Student: How does a small helical binder hold a surface where greasy side chains sit among charges of both signs? The target is a putative alpha-ketoglutarate-dependent dioxygenase, AlkB, from Pseudomonadota.

Target sequence: MNKTALVPKLKKFTINRSISDEIFNYCFNEIDWEQGEIKLYGKIHKIPRLQAWYANDGLTYTYSNKKLYPKKWTKRLIQFKNEIENITNSKFNSMLANLYRDGNDSMGFHSDDEEELGSKPIIASISLGENRPLIFKHKKEDITHRIEQNHGDIILMTGNTQQEWKHGINKSKKITLPRINLTFRTIITR

Starting 66-residue minibinder: MEEETPEELARRRRRLRRNLEILRRYERRAAELGLPEAEREALIARLRSQMGPYADEENFRAIEER

Modelled complex:
Amino acid sequence: MNKTALVPKLKKFTINRSISDEIFNYCFNEIDWEQGEIKLYGKIHKIPRLQAWYANDGLTYTYSNKKLYPKKWTKRLIQFKNEIENITNSKFNSMLANLYRDGNDSMGFHSDDEEELGSKPIIASISLGENRPLIFKHKKEDITHRIEQNHGDIILMTGNTQQEWKHGINKSKKITLPRINLTFRTIITR
Amino acid sequence: MEEETPEELARRRRRLRRNLEILRRYERRAAELGLPEAEREALIARLRSQMGPYADEENFRAIEER
Repeated sequence: MNKTALVPKLKKFTINRSISDEIFNYCFNEIDWEQGEIKLYGKIHKIPRLQAWYANDGLTYTYSNKKLYPKKWTKRLIQFKNEIENITNSKFNSMLANLYRDGNDSMGFHSDDEEELGSKPIIASISLGENRPLIFKHKKEDITHRIEQNHGDIILMTGNTQQEWKHGINKSKKITLPRINLTFRTIITR
Repeated sequence: MEEETPEELARRRRRLRRNLEILRRYERRAAELGLPEAEREALIARLRSQMGPYADEENFRAIEER
């Protein structure tokens, strides 16, 4: 009885360099970035990155126990969403943008397993700018995977990835330049 | 003659504050890493190029006073 090594179910794609450069510059300059807050251990802490959430009208999303309200899509962000949908053969109605200003910005380990996403969400994650490894930790086994994300890389998370894995981005003392992540999701309404 | 709306002004100020924070983080990080002067100058020039007109020193000074 041989077991295959446990790995998160991912598909990888790449955006060409000129589009990646253009969308990075657009998002860096034109997104109205905000720093949110979370409550941990009875204290309020600033989220260690900047964010903006875009979604179709009337949608909301509870992320890390905080309800997000949508910004209106811009023309360029709608065009980019369509480009990602074509590349991944998927449909999305929301995008969370994250700006990691340098290596001191991070993302705590979590799963995208909120009820609004359904049981087997398909989630597209686009990395732009500085490379930051995406770390997957299995929820039950002592297994860790590191996924490098270069400028213009797309990771499509599928299957039971959110049920079986947590993912995050560690702080790094060596990283000095910004990274933007654009994560497309489908919010399911009842 | 086009005047900046209150919403446009608020957005411009938020962008300037973000850019100042990024530059301050870089300065702190560069000191911690002991980066060579040439590399440090290249990285700050790249950051300022990304910021375009929103790296204006006069506007940075105004933000710090608030």

Tutor: It has to suit mixed chemistry. The target offers Phe24 and Phe28 on a helix, with loops carrying Arg101, Asp102, Asp105, Lys173, Leu177 and Pro178. All structures and outcomes here are computed, and none is measured. Each mutant is compared with the parent, meaning the best design so far.

Student: True or false: R25K changes binding very little.

Tutor: False; predicted binding deteriorates. Arg25, on the binder's first helix, forms salt bridges with the target's Asp102 and Asp105, despite lying near its positive Arg101. The lysine mutant has no reliable pose to inspect. Charge alone seems insufficient, perhaps because arginine's broad guanidinium group spans the aspartates better.

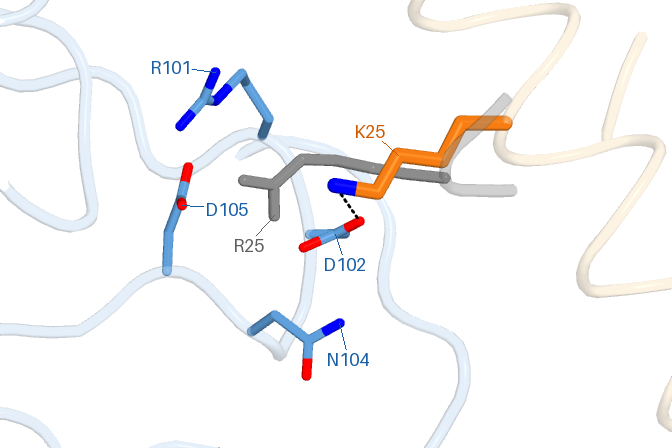
R25K near the target's Arg101, Asp102 and Asp105, with the old side chain gray, the new one orange and target residues blue. Here and below, any dashes link polar atoms that lie close in one sampled model; some don't hold up in repeat predictions, and the text doesn't count them.

Student: What is the expected effect of R15N?

Tutor: Essentially none, so the parent stays. Binder Arg15, in the first helix, hydrogen-bonds to the target's Asn29 backbone and pairs with its Glu30. Asparagine keeps only the hydrogen bond. Binder Arg18 and Gln50 leave the target's Phe28, but new contacts may compensate, including binder Asn19 and Tyr54 with target Asn29.

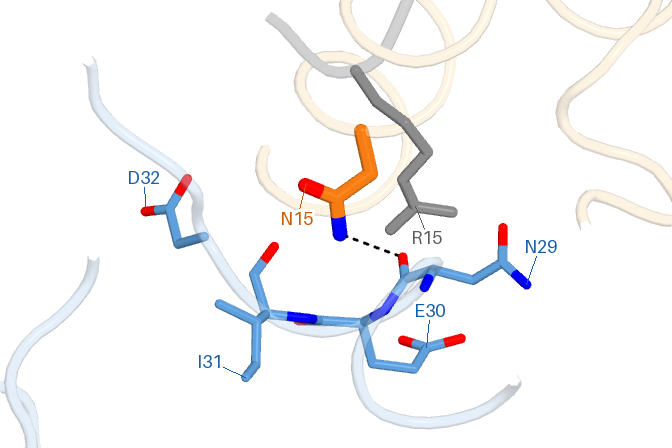
R15N beside the target's Asn29 and Glu30.

Student: Does R29I weaken or strengthen the grip?

Tutor: It strengthens the predicted grip, and this mutant becomes the parent. Further along the first helix, Arg29 lies against the target's Lys173 and Thr176 and hydrogen-bonds to the Lys173 backbone. Isoleucine gives these up and rests against the target's Asp102. Removing a positive charge near a lysine may be worth more than the lost bond.

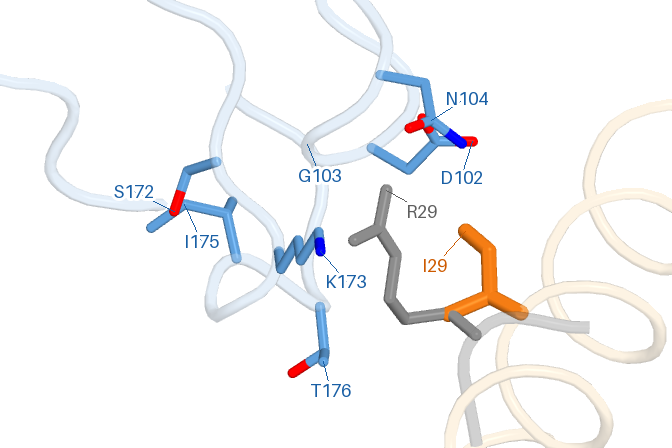
R29I among the target's Asp102, Lys173 and Thr176.

Student: Is the L35R mutant a better binder than the parent?

Tutor: No, it is predicted to be poorer. Leu35, in a binder loop, has no lasting target contact. Arginine grazes the target's Lys174, a like charge, while the binder's second helix loses contacts with target Phe24, Leu177 and Pro178. The change may unsettle how that helix sits.

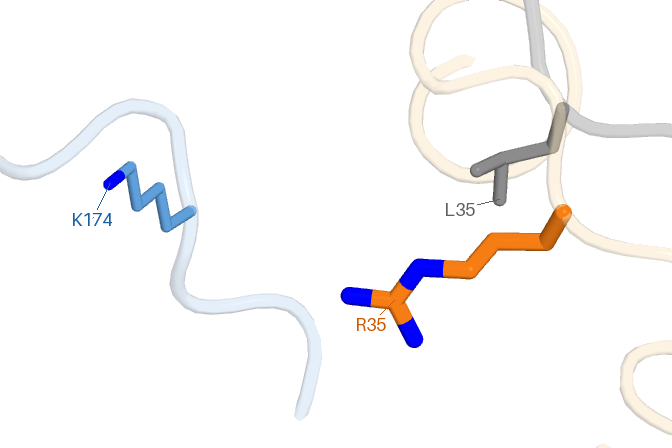
L35R near the target's Lys174.

Student: Could L33Y boost binding?

Tutor: No, it is predicted to reduce binding. Leu33, at the end of the first helix, only brushes the target's Lys173. Tyrosine presses against that lysine and hydrogen-bonds to its backbone. These gains do not explain the loss, and they warn against judging a mutant by added contacts.

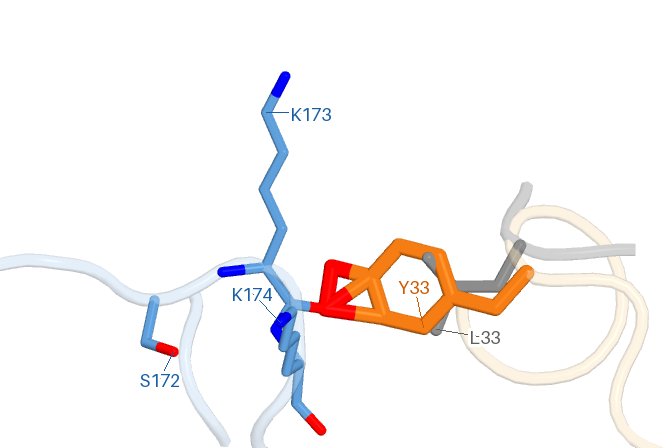
L33Y beside the target's Lys173.

Student: True or false: M51K changes binding very little.

Tutor: False; predicted binding deteriorates sharply. Met51, on the binder's second helix, lies against the target's Phe28, and with lysine no dependable pose emerges. Methionine's flexible, nonpolar chain suits an aromatic ring, whereas lysine would probably have to shed water from its charged tip to fit there.

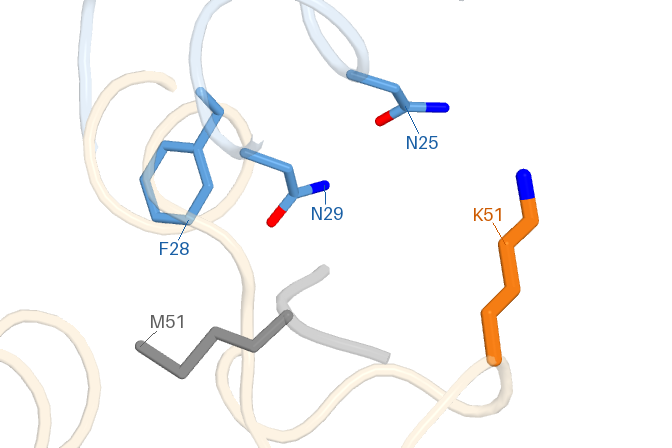
M51K laid onto the parent's pose, near the target's Asn25, Phe28 and Asn29.

Student: What should I expect from R18Y?

Tutor: Greatly diminished binding in the prediction. Arg18, midway along the first helix, hydrogen-bonds to the target's Phe28 backbone while lying against its Trp33 and Leu50. The tyrosine mutant cannot be placed with confidence. A rigid ring presumably cannot copy arginine's combination of a flexible stalk and a far-reaching hydrogen-bond donor.

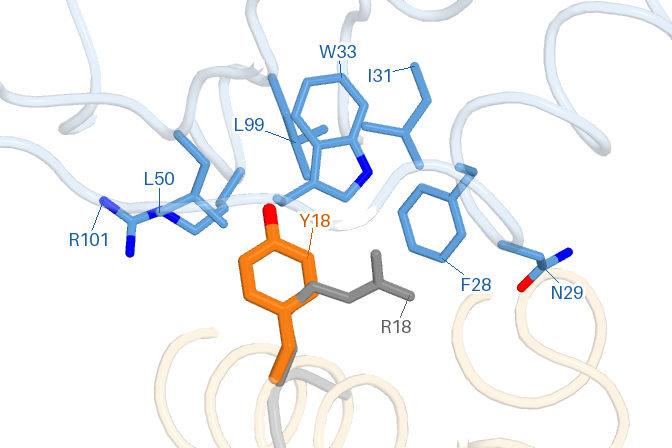
R18Y laid onto the parent's pose, near the target's Phe28, Trp33 and Leu50.

Student: Does R15W weaken or strengthen the grip?

Tutor: It weakens the predicted grip severely. In this parent, Arg15 touches the target's Asn29, bonds to its backbone and pairs with Glu30. Tryptophan leaves the binding arrangement uncertain. Since asparagine is tolerated in the starting design without the salt bridge, I suspect bulk or loss of the backbone bond.

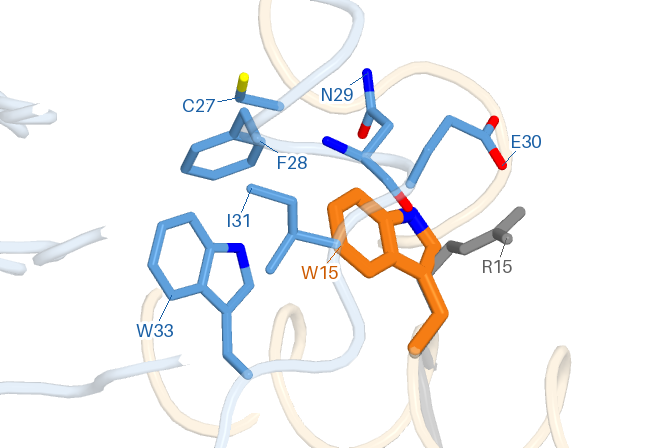
R15W laid onto the parent's pose, near the target's Asn29 and Glu30.

Student: Does Q50M make a better binder?

Tutor: Yes, it is predicted to be better and becomes the parent. Gln50, on the second helix, lies against the target's Phe24 and Phe28 and hydrogen-bonds to its Asn25. Methionine loses that bond, but keeps both rings and a backbone hydrogen bond with target Asn29, and also reaches target Pro178. A nonpolar side chain plausibly suits this greasy patch better than an amide.

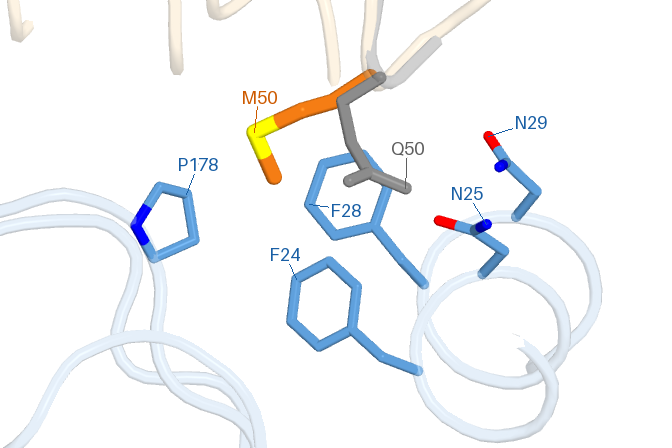
Q50M among the target's Phe24, Asn25, Phe28 and Pro178.

Student: Could Y26A boost binding?

Tutor: Yes, it is predicted to, and this mutant is the new parent. Tyr26, on the first helix, touches the target's Arg101, Asp102 and Thr176, hydrogen-bonding to the backbones of Arg101 and Thr176. Alanine makes no lasting contact. Several binder residues leave the target's Ile175, but binder Arg18 gains target Leu99 and binder Leu43 gains target Thr176. Removing the ring may let the helices settle more comfortably, and alanine also favors helix formation.

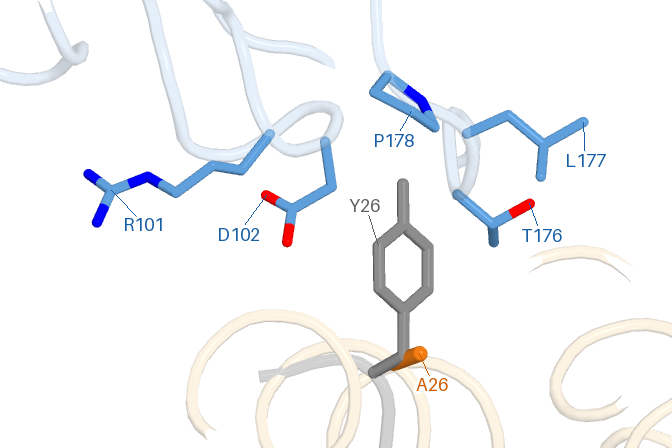
Y26A near the target's Arg101, Asp102 and Thr176.

Student: True or false: on this parent, L35R changes binding very little.

Tutor: False; predicted binding deteriorates again. The loop leucine has no persistent target contact, while arginine now hydrogen-bonds to the target's Lys174 backbone. Binder Tyr54 loses touch with target Asn29. The new bond apparently cannot offset the cost, which could be charge repulsion or a disturbed binder loop.

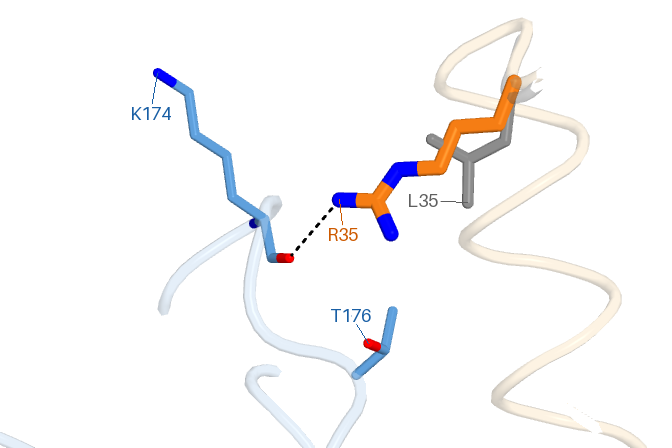
L35R near the target's Lys174 and Thr176.

Student: What is the expected effect of R15N on this parent?

Tutor: It is expected to diminish binding. Arg15 here bonds to the target's Asn29 backbone and rests against that residue, without the Glu30 salt bridge. Asparagine keeps the bond but loses the close fit. No compensating contacts appear this time, which may be why a change that is neutral in the starting design now hurts.

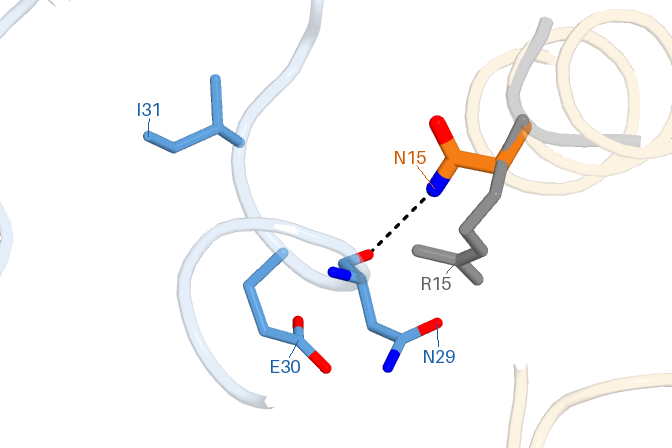
R15N beside the target's Asn29 and Glu30.

Student: Does L47Q weaken or strengthen the grip?

Tutor: It weakens the predicted grip considerably. Leu47, on the second helix, nestles against the target's Leu177 and Pro178, and glutamine keeps only Leu177. Binder Arg18 also shifts from the target's Phe28 and Leu99 toward its Trp33. A polar amide is probably a poor partner for these hydrocarbon side chains.

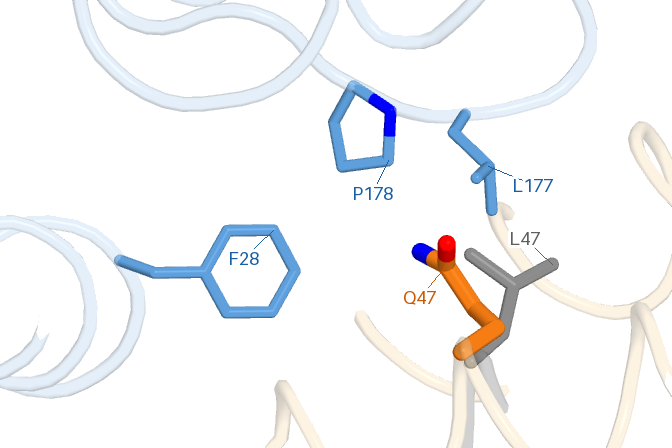
L47Q beside the target's Phe28, Leu177 and Pro178.

Student: Is the L33E mutant a better binder than the parent?

Tutor: No, they are predicted to be on par, so the parent stays. Binder Leu33 skims the target's Lys173, Lys174 and Thr176, and glutamate just skims the lysines. Opposite charges look promising, but no salt bridge forms, and attraction at an exposed edge is probably damped by water.

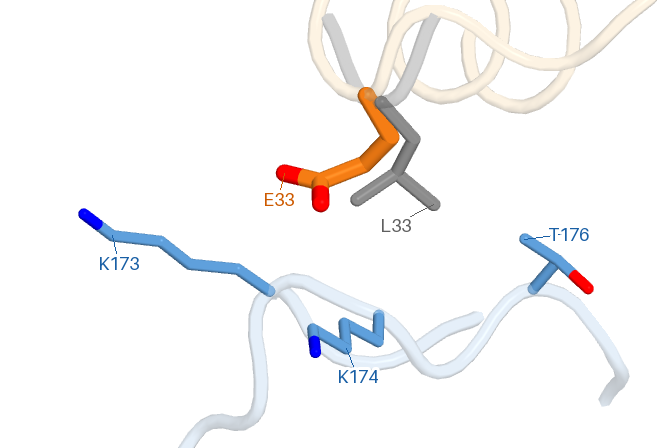
L33E near the target's Lys173, Lys174 and Thr176.

Student: Could R66E boost binding?

Tutor: No, binding is expected to stay level, and the change is not kept. This is the binder's last residue, and neither arginine nor glutamate makes lasting contact with the target, so its charge seems to matter little.

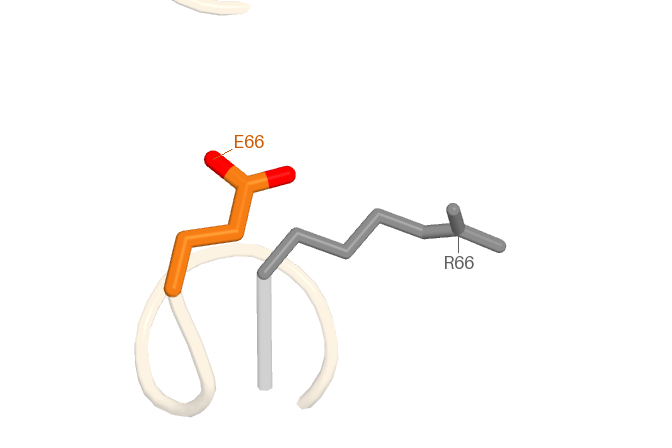
R66E, with no target residue close enough to be drawn.

Student: True or false: R25L changes binding very little.

Tutor: False; predicted binding deteriorates sharply. Binder Arg25 leans on the target's Arg101 and bridges to its Asp102 and Asp105, whereas leucine only grazes Asp102. Relieving the like-charge encounter apparently cannot repay the lost salt bridges. With lysine also faring worse, the position seems to need arginine's shape as well as its charge.

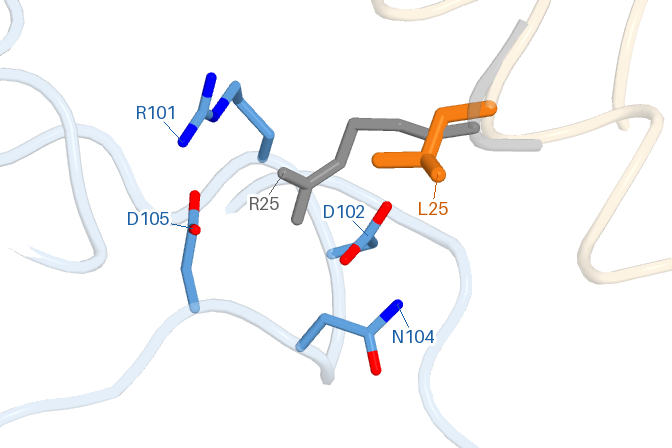
R25L near the target's Arg101, Asp102 and Asp105.

Student: Which design is best overall?

Tutor: The one carrying R29I, Q50M and Y26A. It is predicted to bind far better than the starting design, with a confidently modelled interface.

Final sequence: MEEETPEELARRRRRLRRNLEILRRAERIAAELGLPEAEREALIARLRSMMGPYADEENFRAIEER

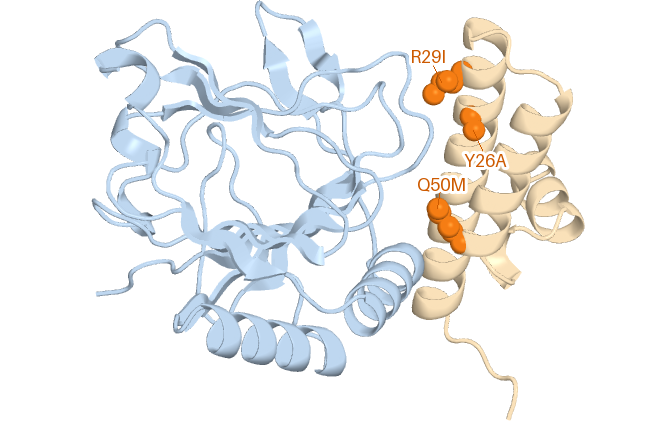
The whole final complex, with the target pale blue, the binder pale orange and the side chains that differ from the start as orange spheres.

Student: What does this target want from a binder?

Tutor: The predictions favor arginines on the first helix: Arg15 at the target's Asn29, Arg18 at its Phe28 backbone, and Arg25 at its Asp102 and Asp105. Binder Arg11, Arg14 and Ile22 also make contact, though no mutant tests them. On the second helix, they favor nonpolar Leu47, Met50 and Met51 over the target's Phe28, Leu177 and Pro178. Facing the target's loops, a small alanine at binder position 26 and an uncharged isoleucine at 29 do better than the larger originals, despite giving up hydrogen bonds.

The predictions argue against aromatic rings at binder positions 15, 18, 26 and 33, against polar or charged side chains on the greasy patch, and against arginine at 29 or 35, near the target's Lys173 and Lys174.